Mutating a nanobody against ribosomal protein L9

The starting design was a 122-residue nanobody modelled against 50S ribosomal protein L9 from Bacteroidetes bacterium ADurb.BinA012, possibly a single domain of that protein. All structures and binding effects here were predicted by computation, not measured.

Target sequence: MTIATKVSSTGTIFGSVGNIQIAEQLSKLGFEIDRKTIVVKDAVKEVGSYKALVKLHKEVSVEVAFEVVAE

Starting nanobody: QVQLVETGGGLVQAGGSLRLSCAASGNISRIQFRGWYRQAPGKQRELVAAIFRAGEGNYADSVQGRFTISRDNAKNAVYLQMNSLTPEDTAVYFCNALGSPPSNPTKLEAYWGQGTQVTVSS

In silico complex, binder last:
């Protein structure tokens, strides 16, 4: 899944990239989830590849990969 | 009572391949997620591969590029193609699905198989 956001002329992200955006992408994949159950593993400061830990159910968690790209 | 049933496990030499299959014995409504998890002796259960109703597969780092999850919606089945196997892949592999019982289609429930043993010899 891919999240587009605003990026400065020096390559620094200044748009929103967090659990809200990830929850929106999961909804597009057909899974409705509370954003509070999403943990982004690394600080998202620049475009690139990242992972988030998502608790889908009491006993089921998944790491999802997402790409951050410039708008 | 719905059960998931795994098939395709067994003994294989390092470098070999196996294909796991998972099917439901009954009806699960609106399956939103299917996953493969594994548990080796003395370790906690860990994610191997997963797929939502739409989109591509998600993989643990240790299997990325070697394993491929796929689904056949017409057969209500999910598969795990495991290539380039190593002894570290030895574990019991469990199939998981998140869906709803027919009696309550708004409730999200977890369904698990009993597991299939995969053993990779050197």
């Amino acid at each position: 899944m891919t999240i587009a956001t605003k990026v400065s002329s020096t390559g620094t992200i200044f748009g929103s990239v967090g659990n809200i955006q990830i929850a929106e992408q999961l909804s597009k994949l057909g899974f409705e989830i509370d954003r509070k159950t999403i943990v982004v593993k690394d600080a998202v400061k620049e475009v690139g590849s990242y992972k988030a830990l998502v608790k889908l159910h009491k006993e089921v968690s998944v790491e999802v990969a997402f790409e951050v790209v410039a708008e | 009572q719905v059960q998931l049933v795994e098939t395709g496990g067994g003994l294989v030499q390092a470098g070999g391949s196996l294909r796991l299959s998972c099917a439901a014995s009954g009806n699960i409504s609106r399956i939103q997620f299917r996953g493969w998890y594994r548990q080796a002796p003395g370790k906690q259960r860990e994610l191997v591969a997963a797929i939502f109703r739409a989109g591509e597969g998600n993989y643990a780092d240790s299997v990325q590029g070697r394993f491929t999850i796929s689904r056949d919606n017409a057969k209500n089945a999910v598969y795990l193609q495991m290539n380039s196997l190593t002894p570290e892949d030895t574990a019991v592999y469990f199939c998981n699905a998140l869906g709803s019982p027919p009696s309550n289609p708004t409730k999200l429930e977890a369904y698990w198989g009993q597991g299939t043993q995969v053993t990779v010899s050197s």

Residues are numbered sequentially along each chain, without an antibody numbering scheme. The nanobody sat on a largely hydrophobic patch formed by the target's helix residues L26 and L29, loop residue F31, and strand residues L56, V60, V62 and V64. The binder's F33 in CDR1 and F52 in CDR2 covered much of this patch, while L98, L108 and A110 in CDR3 gathered around target H57. In the framework, Y37 and R45 hydrogen-bonded to the target's backbone, and D61 formed a salt bridge with target K51.

Each step added mutations to the reference, meaning the best design so far, and was compared with it. Mutations always refer to the binder.

Step 1. L98M/L108Q ranked lower than the starting design. In CDR3, M98 kept the leucine's contacts with target F31, L56, H57 and V60. Q108 still touched F31 but lost both the packing and the backbone hydrogen bond to H57. Elsewhere, binder A54 lost its backbone bond to target L29, and binder D61 came near the like-charged target E63. These shifts may together explain the drop.

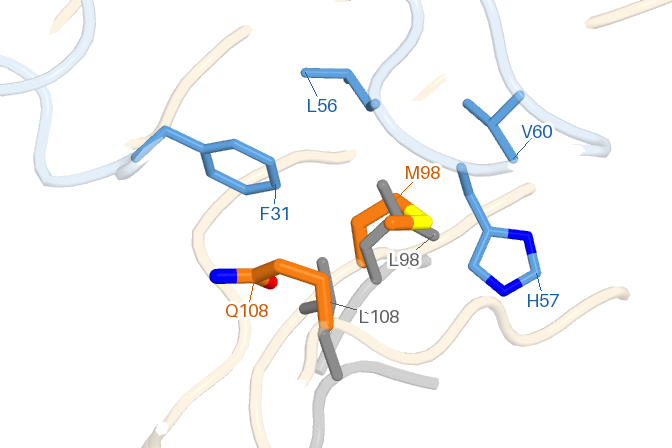
L98M/L108Q beside target F31, L56, H57 and V60, with old side chains in gray, new ones in orange and target residues in blue. The close-ups each come from a single predicted structure, whose polar contacts are dashed; the description keeps to bonds found in a majority of the models.

Step 2. N58Y/L98A was predicted to be very harmful, and the complex could not be modelled with confidence. N58 in CDR2 had rested on target V64, and L98 had lain among F31, L56, H57 and V60. Alanine may have left a cavity, or tyrosine may have been too bulky.

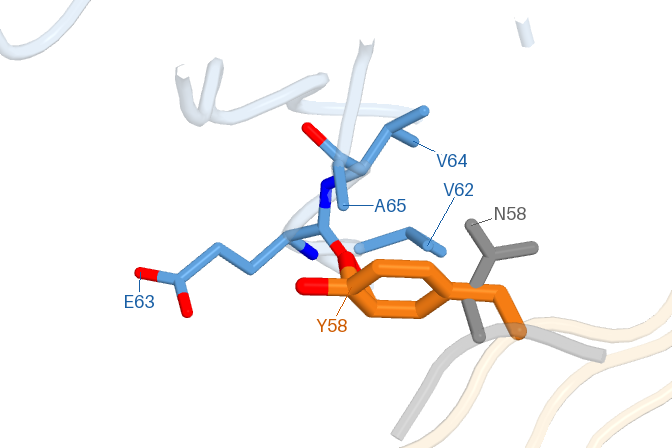
N58Y near target V62, E63, V64 and A65.

Step 3. With N58T/L108Y, predicted binding was much weaker. No reliable pose emerged, so the new contacts were unknown. Threonine put a branched side chain by target V64, and tyrosine needed room for a ring where leucine had fitted against target F31 and H57. Either could have disturbed the fit.

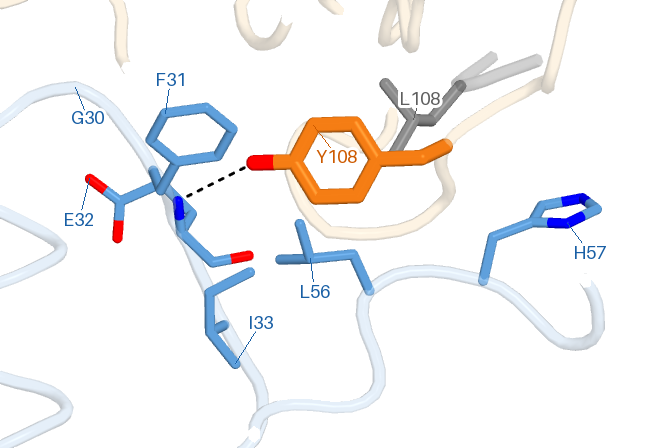
L108Y near target F31, L56 and H57.

Step 4. G55T/A110S was far inferior by the score and left the nanobody's placement uncertain. G55 in CDR2 had only grazed target L29, but glycine permits backbone shapes that threonine resists. Serine added a hydroxyl where A110 had packed on target H57, a possible cost if buried without a partner.

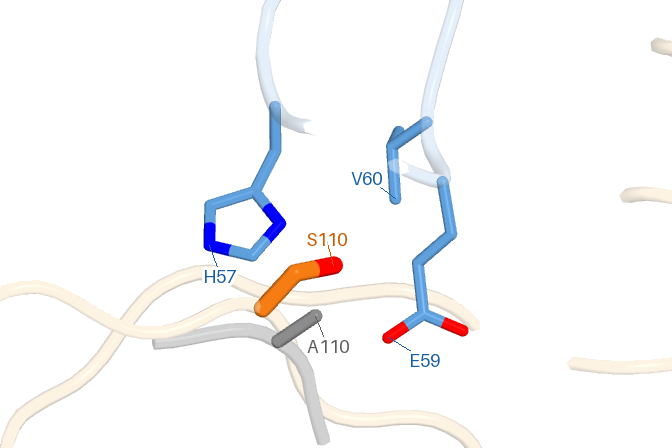
A110S near target H57, E59 and V60, with the variant laid onto the reference pose.

Step 5. N58D/L108N/E109Q ranked far lower, with no dependable model of the complex. Aspartate brought a charge to the contact with target V64, and asparagine replaced the leucine lying on F31 and H57. Both plausibly suited nonpolar packing poorly. E109 in CDR3 had only brushed target H57.

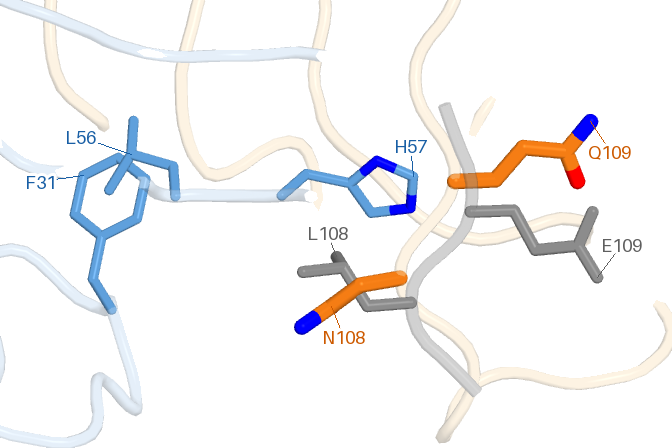
L108N/E109Q beside target F31, L56 and H57.

Step 6. The modelled interaction got weaker with R53S/E109Y. R53 in CDR2 had packed on target G30, whereas the short serine just reached L29. Y109 touched target H57 as lightly as the glutamate had, so its ring added no evident packing.

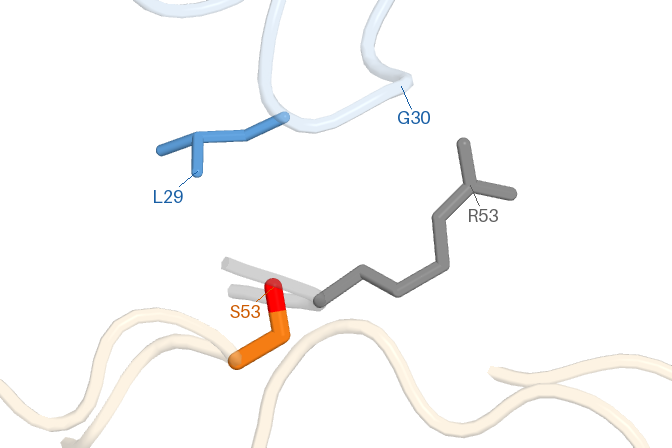
R53S beside target L29 and G30.

Step 7. N96I/L98F/L108P was predicted to be strongly harmful, and no trustworthy pose was found. These CDR3 positions had covered target V60, L56, H57 and F31. The new residues were all nonpolar, but shape also matters: phenylalanine could have crowded position 98, and proline restricts the backbone.

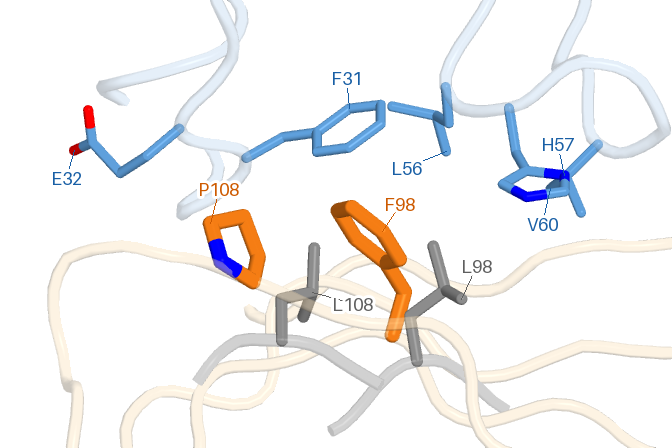
L98F/L108P near target F31, L56, H57 and V60.

Step 8. F52Y/G55N gave much weaker predicted binding and an unresolved docking position. F52 had nestled among target L26, L29, F31, L56 and V64, whose side chains offer a hydroxyl no hydrogen-bond partner. That mismatch was a plausible cause, although replacing G55 could also have strained CDR2.

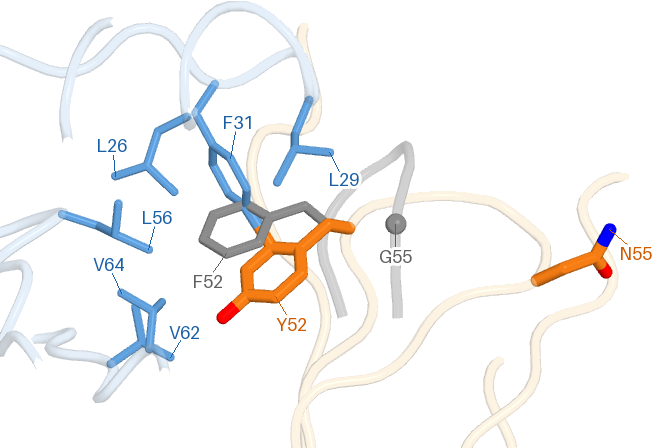
F52Y/G55N near target L26, L29, F31, L56, V62 and V64.

Step 9. R53N/L98V/A110F ranked far below the reference, without a credible pose. The mutations shortened the residue on target G30 and the one reaching F31, L56, H57 and V60, while placing a large ring where alanine had met H57. Gaps, crowding or both may have resulted.

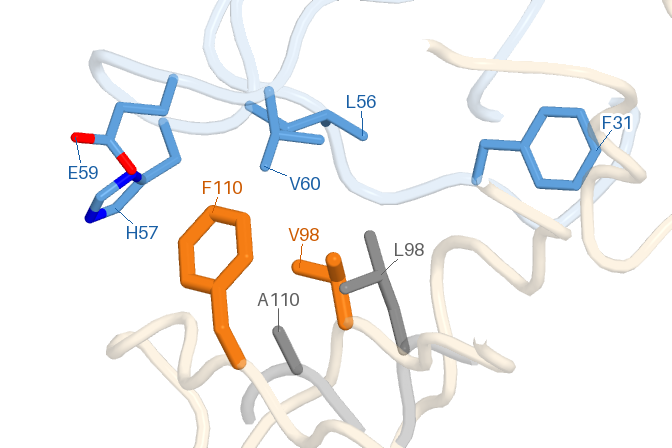
L98V/A110F near target F31, L56, H57, E59 and V60.

Step 10. By the score, F33L/L108Y/A110P was greatly inferior, and the model settled on no convincing arrangement. Leucine removed the ring that had spanned target F31, L56, V60 and V62, while the other mutations altered residues lying on H57. L108Y had also accompanied an uncertain pose in step 3, but was never tested alone.

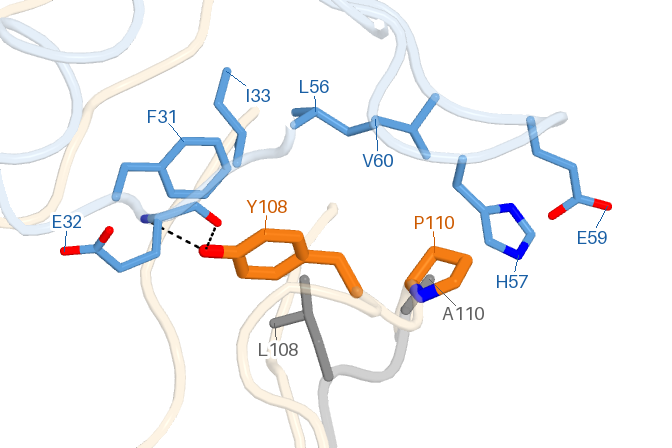
L108Y/A110P near target F31, L56, H57 and V60.

Step 11. N96D/A110R made the modelled interaction much weaker, and its geometry could not be trusted. Both mutations put charges at compact contacts, N96 on target V60 and A110 on target H57. Shielding such charges from water would probably be costly.

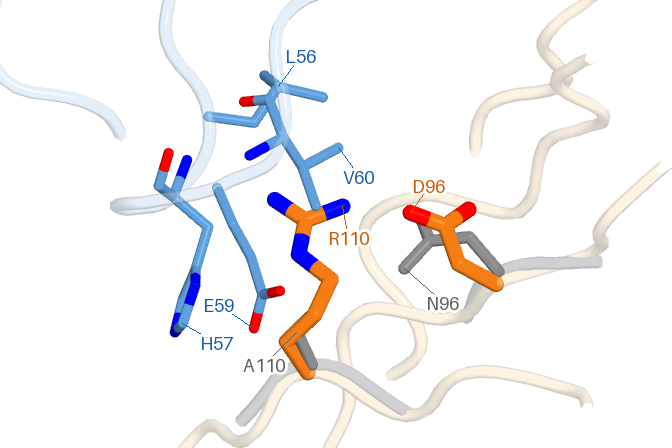
N96D/A110R near target L56, H57, E59 and V60, with the variant overlaid on the reference pose.

Step 12. Q32R/F33L ranked lower. In CDR1, R32 kept the packing on target F31 and added a hydrogen bond to the backbone of G30, but L33 only skimmed F31, L56 and V60 and no longer reached V62. Binder E56, N58 and Y59 gained hydrogen bonds, while A54 left target L29 and N96 left V60. The new polar contacts apparently did not repay the lost packing.

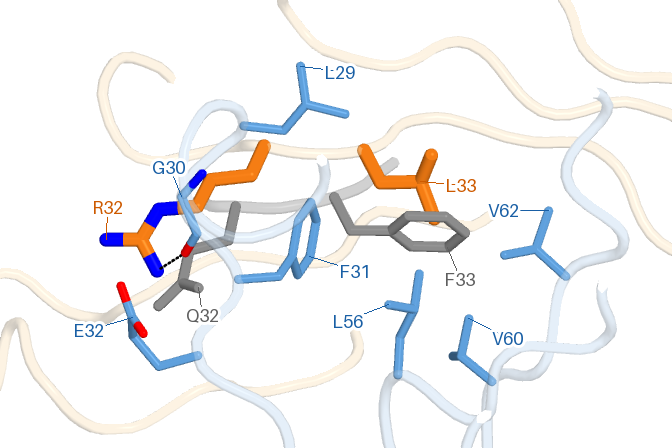
Q32R/F33L beside target G30, F31, L56, V60 and V62.

Step 13. Q32R/L98M/A110P was predicted to be helpful and became the reference. R32 packed on target G30 as well as F31, M98 held F31, H57 and V60 but not L56, and P110 stayed on H57. Binder R53 gained hydrogen bonds to the backbone of target K28 and L29, and binder L47 reached target E63. Meanwhile A54 lost its hold on target L29, and L108 its backbone bond to H57. Arginine's reach and proline's rigidity may have helped, but each mutation had already appeared in a lower-ranked design, so the credit belonged to the combination.

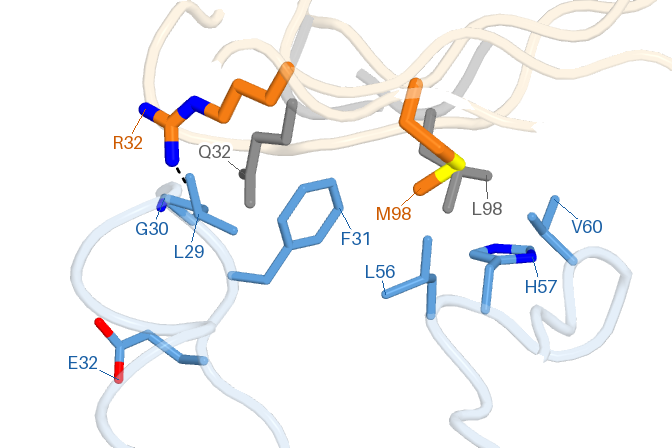
Q32R/L98M beside target G30, F31, L56, H57 and V60.

Step 14. Predicted binding was far weaker for E56L/S100Q, whose pose was unreliable. Neither E56 in CDR2 nor S100 in CDR3 had touched the target steadily in the reference, so the contacts did not explain this result.

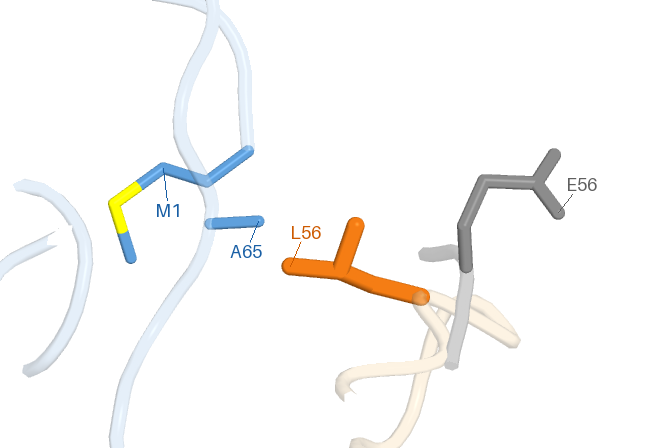
E56L near target M1 and A65, with the variant laid onto the reference pose.

Step 15. F33I/R53N/M98V ranked much lower and could not be placed confidently on the target. Shorter, branched side chains replaced F33 and M98, which had shared target F31 and V60, and probably covered that surface less well. Asparagine may also have been too short to keep R53's bonds to the backbone of target K28 and L29.

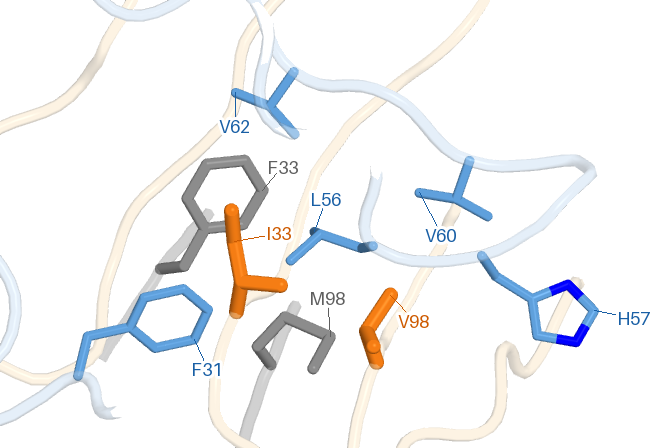
F33I/M98V near target F31, L56, H57, V60 and V62.

Step 16. A50F/A54V/Y59F, all in CDR2, was far inferior by the score. F50 spread over target V62, E63 and V64, where alanine had just grazed V62. V54 packed on target L29, and binder M98 regained target L56. However, position 59 lost its backbone hydrogen bond to target K51, R53 came off L29, and L47 came off E63. The added bulk may have displaced neighbouring contacts.

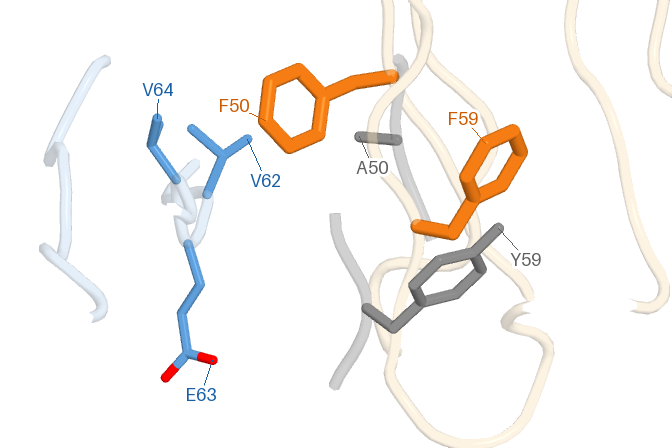
A50F/Y59F with target V62, E63 and V64.

Step 17. R32E/F52A was predicted to do great harm, and no well-defined complex remained. Alanine removed the ring seated among target L26, L29, F31, L56 and V64, probably leaving a hollow. Glutamate also reversed the charge of the residue lying on target G30 and F31, so the two effects could not be separated.

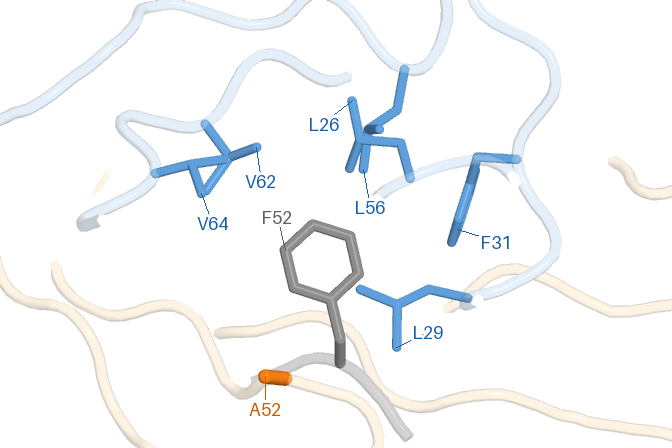
F52A near target L26, L29, F31, L56 and V64, with the variant overlaid on the reference pose.

Step 18. R34M/L108Q ranked higher and was carried forward as the reference. Position 34 in CDR1 had no steady target contact before or after, Q108 packed on target F31 as the leucine had, and R53 lost its contacts with target K28 and L29. The contacts did not explain the gain. Unlike in step 1, position 108 had already lost its hold on target H57, which may have made glutamine easier to accept.

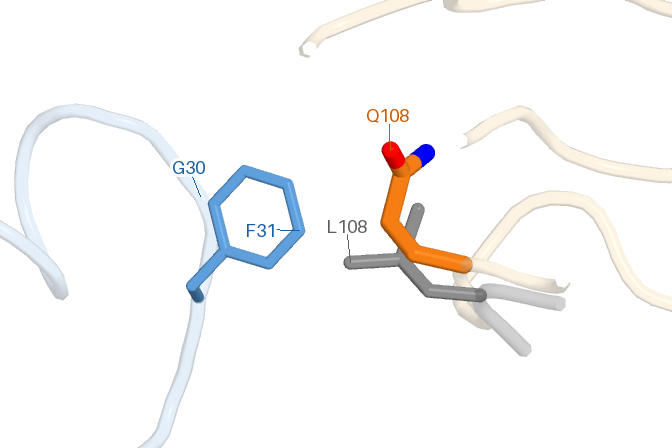
L108Q beside target G30 and F31.

Step 19. With F33Y/R53A, the modelled interaction got weaker. Y33 kept target L56, V60 and V62 but lost F31, while binder R32 slipped off target G30 and F52 off V64. Position 53 made no steady contact as either residue, which suggested, without proving, that the added hydroxyl disturbed the packing.

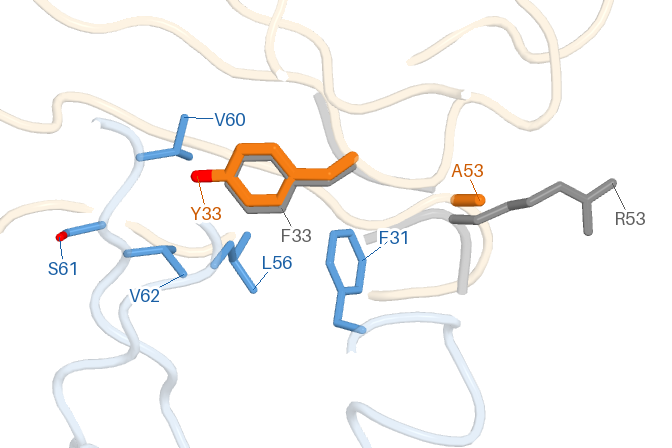
F33Y/R53A with target F31, L56, V60, S61 and V62.

The best design was that of step 18, carrying Q32R/R34M/L98M/L108Q/A110P. It ranked far above the start and had a confidently predicted interface.

Final nanobody: QVQLVETGGGLVQAGGSLRLSCAASGNISRIRFMGWYRQAPGKQRELVAAIFRAGEGNYADSVQGRFTISRDNAKNAVYLQMNSLTPEDTAVYFCNAMGSPPSNPTKQEPYWGQGTQVTVSS

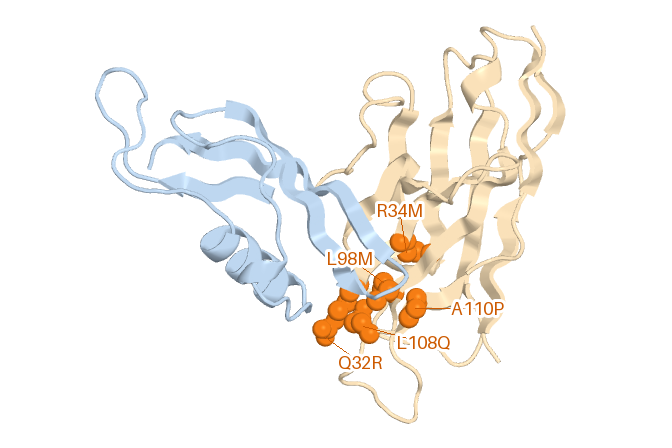
The final complex, with the target in pale blue, the binder in pale orange and side chains that differ from the start as orange spheres.

For this target, the predictions favor phenylalanine at binder positions 33 and 52, covering the hydrophobic patch around target F31 and L56. Beside them, they favor an unbranched methionine or a leucine at 98 against target F31, H57 and V60, arginine at 32 over G30 and F31, and a compact nonpolar proline or alanine at 110 against H57. The best design paired glutamine at 108, on target F31, with methionine at 34, off the interface. Around this core, it relied on binder Y37, N58 and Y59 for hydrogen bonds involving backbone atoms, L47 and W112 for packing, and D61 for salt bridges to target K41 and K51.

The predictions argue against shrinking either phenylalanine or giving it a hydroxyl, against short or aromatic residues at 98, against charges at 96 and 110, and against replacing G55 or adding bulk at 50 and 54. Because every step combined mutations, these preferences remain inferences about individual positions.